# Designing a minibinder for a nuclear transport factor 2 family protein

The target is a nuclear transport factor 2 family protein from Ilumatobacter.

Target sequence: MSDPAIEVALAYLRALGGDDPDAVADLVSVDFRNEHHAELGSGCVGQDEYRRRLPGFFATFPNRRYEVTETAVGALVGPHADGSERVEVIVRYRFGADADDVRIDIPGVMWISVEHGAVVRRLDTWDSLTYLRQTGQDPTA

Starting binder sequence: SNLSYQLSAIRLEMVELKEQVNEKGGKYDKEGIIDGYNLIIKVLKELRKKYKDPKDRKAIDEMIKLNISHKKRVKERMKEIEEAEEDEDDD

Backbone model:
Amino acid sequence: MSDPAIEVALAYLRALGGDDPDAVADLVSVDFRNEHHAELGSGCVGQDEYRRRLPGFFATFPNRRYEVTETAVGALVGPHADGSERVEVIVRYRFGADADDVRIDIPGVMWISVEHGAVVRRLDTWDSLTYLRQTGQDPTA
Amino acid sequence: SNLSYQLSAIRLEMVELKEQVNEKGGKYDKEGIIDGYNLIIKVLKELRKKYKDPKDRKAIDEMIKLNISHKKRVKERMKEIEEAEEDEDDD
């Protein structure tokens, strides 16, 4: 009933909250773009590089949970849309995880693009000051 | 279009097959899981014959490679489970 491309995007998010880094990497395309709109975030290009980075992410944030509050679906429009069957999934989430000696809970928005059954791009937007405050690194304190 | 729908559905099936083995201590249908990967690969090879666009063909080829790799890793995981059970039975 639901579009399986939407389900691929949601499976990708569930895998990010799971315990198998390869399960995450297996859902993205060979030329995958991992993008961040967050000063403390870092991105990469390519499934191979992403697969190499995922164990570090899992180790830094044990006990991860992505709690989805809203999901929206759309399509890329305008002159850069290539007529593809790309499905754009926008997820509002709360990211829960252990970060050293504290538990963090950070709201964010993720824009997940699915094409030909693979996540081809993910743009992750979250507030780095919120992270710094929760981990005792608040520069305004 | 039908290709994006089909490849998305196939990718979900690939994930579900791997999940059946990852359940700890549970029973799994070894032959059924392997047959599932083989069927996916066969379906993808037939699907490839219908598409001429290099971008479409690349997407199908990537999915074929991924399922071949998944089948191999799942077989290795099954072997590890079987060897652990044999060691448990040694005197």

All structures here are computed models, and the binding outcomes drawn from them are predictions rather than measurements.

## 1. R11M

Problem: Arg11, in the binder's first helix, hydrogen bonds to the backbone of target Asp26 and Gly117 and rests against target Leu27, Gly117 and Ala118. What happens with methionine in its place?

Solution: The predicted loss is large, and the starting design remains the baseline. The variant cannot be placed reliably on the target. Methionine is long and flexible, but it lacks arginine's hydrogen bond donors, which probably anchor the binder to the target's backbone.

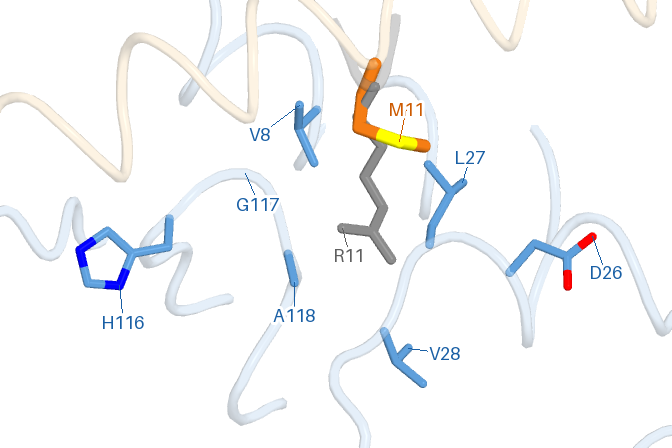
R11M laid onto the baseline pose, with the old side chain in gray, the new one in orange, and target residues including Asp26, Leu27 and Gly117 in blue. Dashes in these pictures mark polar contacts in a single prediction; the discussion ignores those that don't recur across predictions.

## 2. N22Q

Problem: Binder Asn22, in helix 1, only grazes target Asp20. What does the longer amide of glutamine do?

Solution: The change is predicted to be harmless, with no gain, and is not kept. Gln22 forms a hydrogen bond to target Asp20, which may add little because water can satisfy both groups as well.

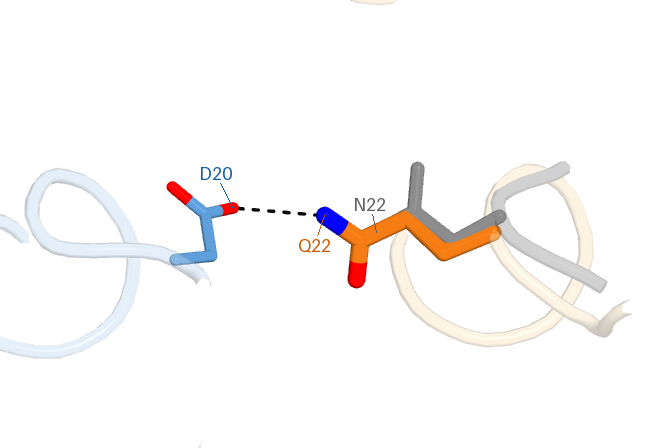
N22Q beside target Asp20.

## 3. S1G

Problem: Ser1, in the loop that begins the binder, has no lasting contact with the target. How does glycine compare?

Solution: The prediction is essentially unchanged, so the baseline stays. Gly1 makes no stable contact either, which likely explains the indifference.

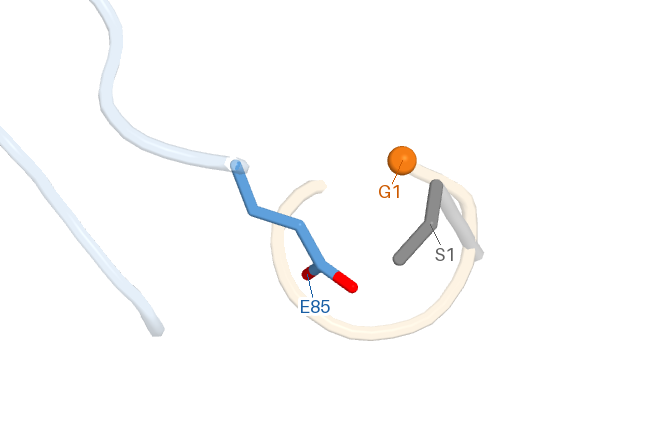
S1G shown with target Glu85.

## 4. Y5S

Problem: Binder Tyr5, in helix 1, lies against target Pro4. What follows when serine replaces it?

Solution: Serine is expected neither to help nor to hurt, and Tyr5 stays. Ser5 only brushes target Pro4, suggesting that the ring's contact contributes little.

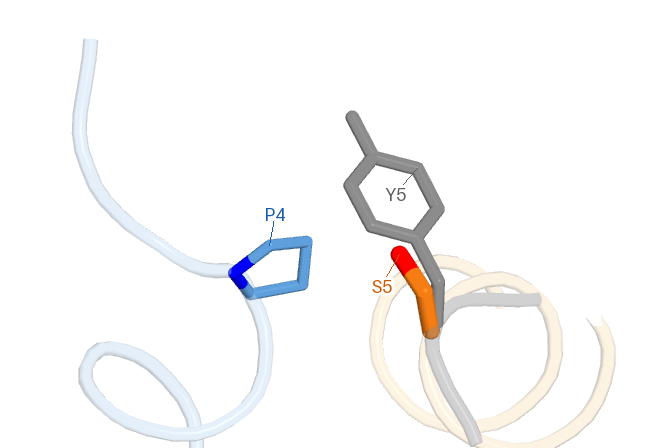
Y5S next to target Pro4.

## 5. L66N

Problem: Binder Leu66, in helix 3, makes marginal contact with target Asp26. What is the effect of a polar asparagine here?

Solution: The modelled interface improves, and L66N enters the baseline. Asn66 has no persistent target contact in this model. Elsewhere, binder Lys18 now meets target Ala23 and binder Asn22 hydrogen bonds to target Asp20, while binder Arg11 loses touch with target Ala118. The benefit may be indirect, through a small adjustment in how helix 1 sits.

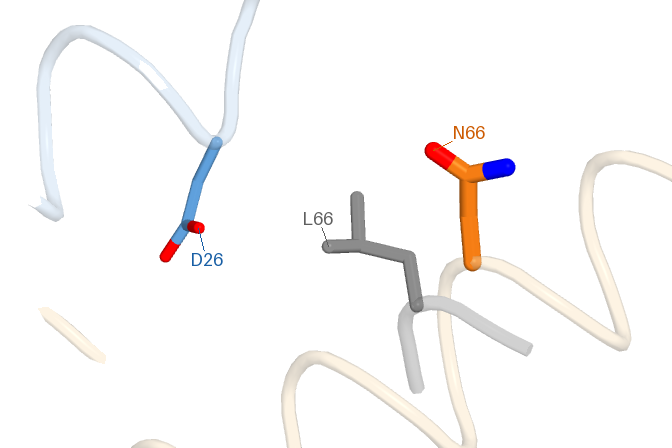
L66N with target Asp26.

## 6. Y5R/S8V/N22K

Problem: Along binder helix 1, Tyr5 touches target Pro4, Ser8 sits against target Pro4 and Ala5, and Asn22 hydrogen bonds to target Asp20. How do arginine, valine and lysine fare in their respective places?

Solution: Together they are predicted to be very harmful, and none is kept. No dependable binding pose emerges. Branched valine may crowd the space that serine occupies, but this variant cannot single out any one change.

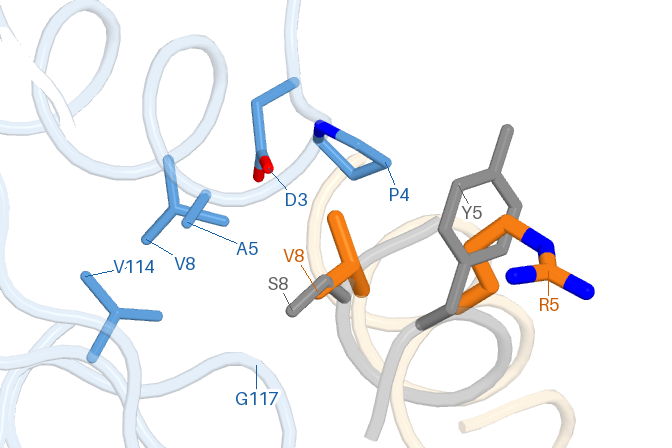
S8V and Y5R among target residues including Pro4, Ala5 and Gly117.

## 7. K18R/R77M/E86K

Problem: Binder Lys18, in helix 1, forms salt bridges with target Asp20 and Asp26 and touches target Ala23. Binder Arg77 and Glu86, in helix 3, have no regular partner on the target. What happens when these three become arginine, methionine and lysine?

Solution: There is a predicted gain, and all three changes carry forward. Arg18 keeps lysine's contacts, while Met77 and Lys86 stay off the interface. Binder Arg73 loses its salt bridge with target Asp26 but also escapes the like charge of target Arg51. Arginine's broad charged group may span the two aspartates better, though the credit cannot be assigned to one change.

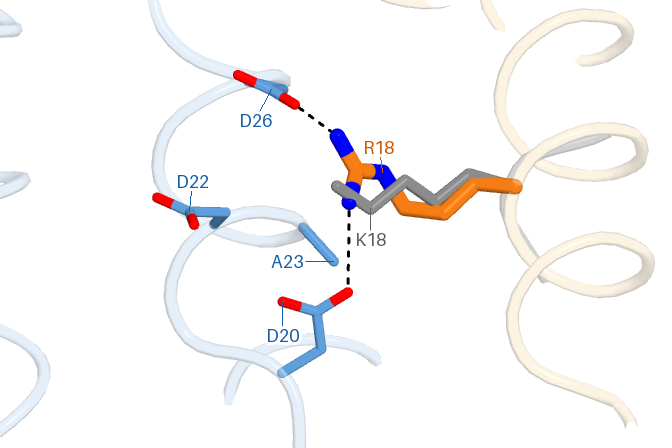
K18R with target Asp20, Asp22, Ala23 and Asp26.

## 8. R11M

Problem: In the current baseline, binder Arg11 lies against target Val8, Leu27 and Gly117 and still bonds to the backbone of target Asp26 and Gly117. How does methionine do in this setting?

Solution: It is expected to hurt badly, so Arg11 stays. Again the model finds no trustworthy pose, suggesting that the gains elsewhere cannot replace this anchor.

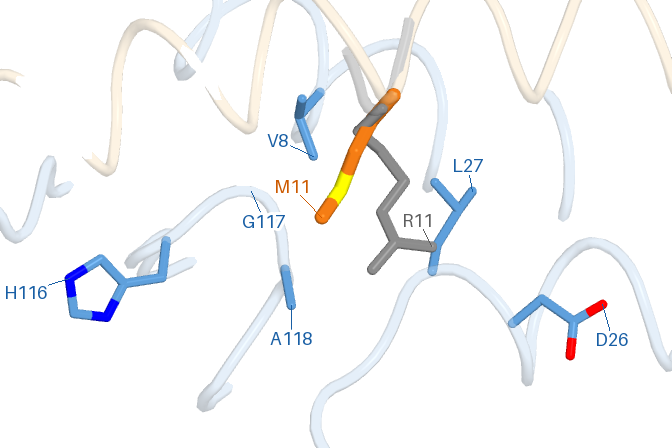
R11M overlaid on the baseline pose, near target Val8, Asp26, Leu27 and Gly117.

## 9. E62A

Problem: Binder Glu62, in helix 3, just reaches target Val30. What does trimming it to alanine do?

Solution: The change is predicted to be neutral and is set aside. Ala62 has no consistent target contact, so glutamate's light touch probably matters little.

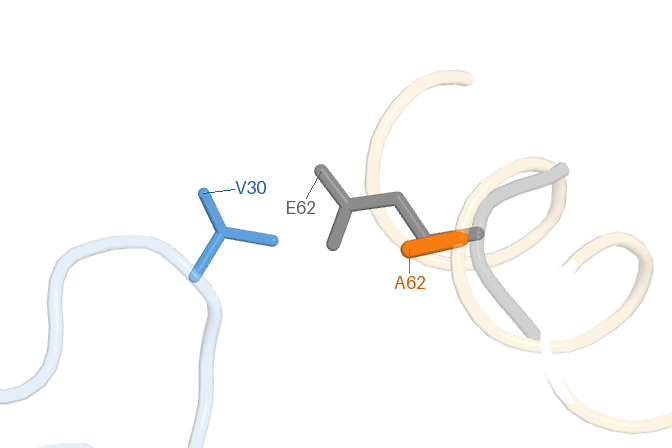
E62A near target Val30.

## 10. H70V

Problem: Binder His70, in helix 3, hydrogen bonds to target Asp26 in the starting design but only skims it in the baseline. How does valine compare?

Solution: Valine is predicted to be helpful and joins the baseline. Val70 nestles against target Asp26. Binder Ser8 gains a hydrogen bond to the backbone of target Gly117, binder Glu19 a salt bridge with target Arg14, and binder Met63 a contact with target Gly117. Binder Asn22 gives up its bond to target Asp20. The smaller side chain may let both helices settle more closely.

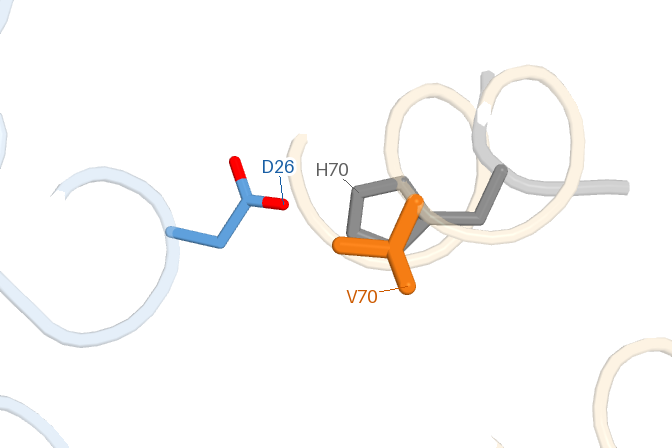
H70V beside target Asp26.

## 11. R11M

Problem: With Val70 in place, binder Arg11 retains its contacts with target Val8, Leu27 and Gly117 and its bonds to the target's backbone. What does methionine do now?

Solution: The modelled interface deteriorates sharply, and the baseline stands. Met11 touches target Leu27 and Gly117 but makes no hydrogen bonds to the target, and the pose shifts. Binder Ser4 loses its bond to the backbone of target Glu85, while binder Ser8 and Ala9 part from target Ala5 and Pro4, respectively. Nonpolar contact alone seems unable to hold the helix in position.

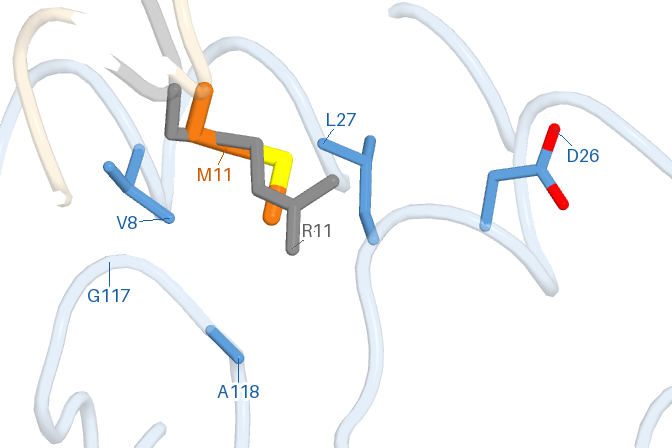
R11M with target Val8, Asp26, Leu27, Gly117 and Ala118.

## 12. L3Q/Y5R/L12V

Problem: In binder helix 1, Leu3 rests on target His116, Tyr5 on target Pro4, and Leu12 on target Pro4, Glu7 and Val8. What results from replacing them with glutamine, arginine and valine?

Solution: A large predicted loss leaves the baseline as it is. The binder's placement is too uncertain to read contacts from. Reduced nonpolar packing is a plausible cause. Y5R also appears in variant 6, but it is never tested alone, so its share is unknown.

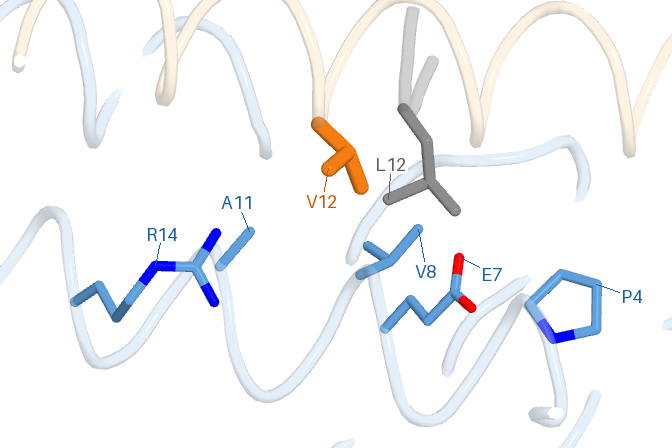
L12V facing target residues including Pro4, Glu7 and Val8.

## 13. M14K

Problem: Binder Met14, in helix 1, makes no sustained contact with the target. What happens with lysine there?

Solution: Lysine is predicted to be very harmful and is dropped. Lys14 lightly touches target Asp26. Binder Val15 and Arg18 gain contacts with target Leu27 and Asp22, respectively. Two baseline interactions disappear: binder Asn66's hydrogen bond to the backbone of target Asp26, and binder Arg73's contact with target Asp22. These exchanges do not readily explain so large a loss; perhaps the new charge disturbs packing between the binder's helices.

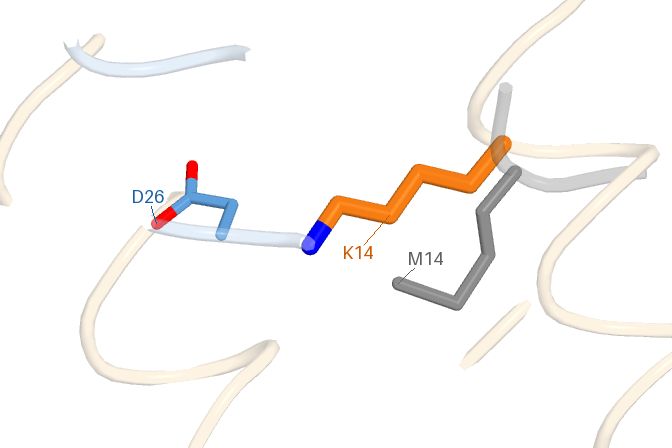
M14K near target Asp26.

## 14. L12Y

Problem: Binder Leu12 fits against Pro4, Glu7 and Val8 on a target helix. How does an aromatic tyrosine fare?

Solution: The change is expected to hurt, so leucine is retained. Tyr12 keeps only the contact with target Glu7. Binder Asp56 is no longer near the like charge of target Glu85, but that does not compensate. The rigid ring probably fits the small nonpolar patch less well than leucine.

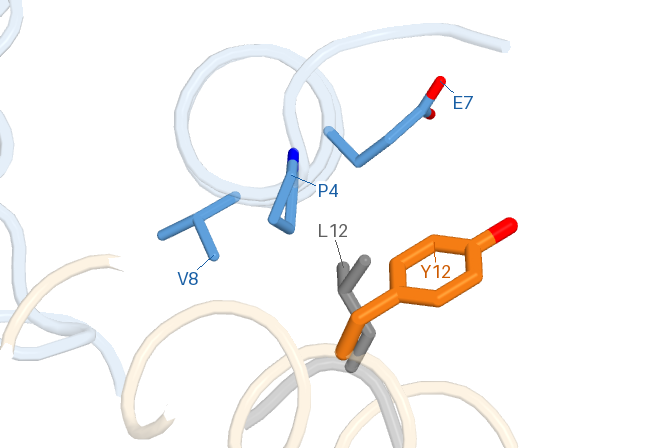
L12Y with target Pro4, Glu7 and Val8.

## 15. S8T/R11A/V15F

Problem: In binder helix 1, Ser8 touches target Pro4 and Ala5 and bonds to the backbone of target Gly117. Binder Arg11 bonds to the backbone of target Asp26 and Gly117, and binder Val15 grazes target Ala11, Arg14 and Leu27. What do threonine, alanine and phenylalanine do at these positions?

Solution: The predicted loss is large, no reliable pose is found, and the baseline is unchanged. Given the R11M variants, removing arginine could be enough to explain this, although the bulkier residues at 8 and 15 may contribute.

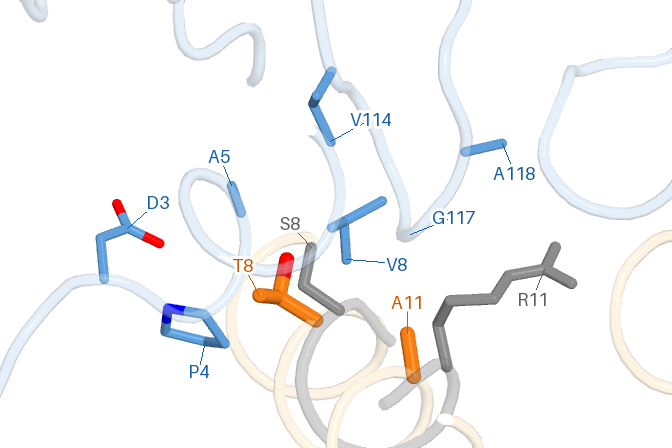
S8T and R11A laid onto the baseline pose, with target residues including Pro4, Ala5, Val8 and Gly117.

## 16. R18E

Problem: Binder Arg18 pairs with target Asp20 and Asp26 and leans on target Ala23. What is the effect of glutamate?

Solution: The modelled interface deteriorates, and Arg18 stays. Glu18 still touches target Ala23 but puts a negative charge beside both aspartates, and binder Asn66 loses its bond to the backbone of target Asp26. Repulsion in place of attraction is the likely cause.

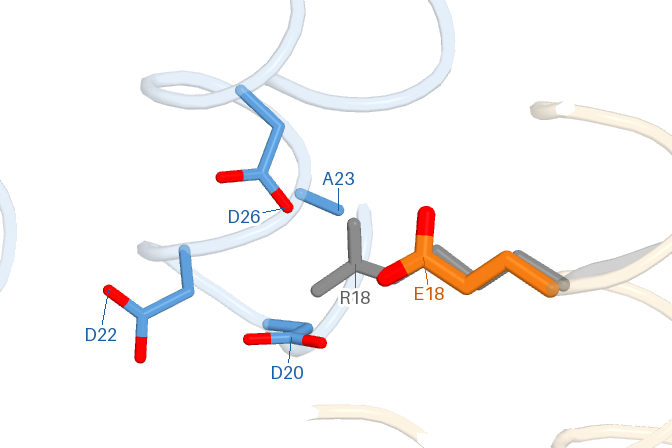
R18E among target Asp20, Asp22, Ala23 and Asp26.

## The final design

The best design is variant 10, which carries K18R/L66N/H70V/R77M/E86K. It shows a large predicted gain over the start, and its interface is modelled with confidence.

Final binder sequence: SNLSYQLSAIRLEMVELREQVNEKGGKYDKEGIIDGYNLIIKVLKELRKKYKDPKDRKAIDEMIKNNISVKKRVKEMMKEIEEAEKDEDDD

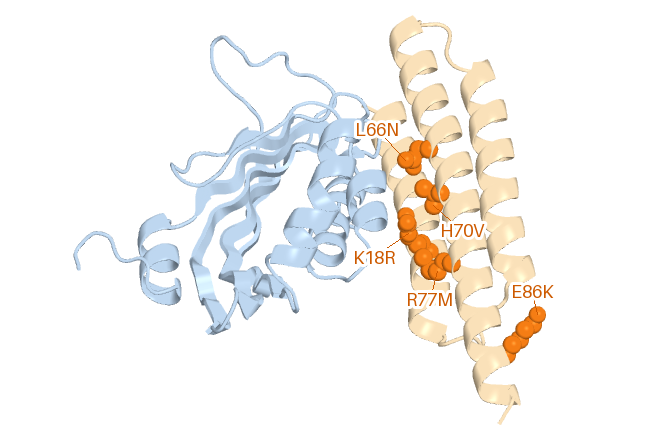
The final complex, with the target in pale blue, the binder in pale orange and the side chains that differ from the start as orange spheres.

## What this target wants from a binder

The predictions most consistently favor arginine at binder position 11, where it packs against target Val8 and Leu27 and hydrogen bonds to the backbone of target Asp26 and Gly117. They also favor a positive side chain at 18, facing target Asp20 and Asp26, and leucine at 12, covering target Pro4 and Val8.

On helix 3, the predictions prefer asparagine to leucine at 66 and valine to histidine at 70, both beside target Asp26. In the final model, binder Leu3, Leu7 and Ala59 gather around target His116, while the small binder residues Ser4 and Ser8 bond to the target's backbone, though none of these five is tested alone.

The single changes tried at binder positions 1, 5, 22 and 62 make little predicted difference. The predictions argue against removing Arg11, placing an acid at 18, putting tyrosine's bulky ring at 12, or replacing Met14 with lysine, even though that methionine has no steady hold on the target.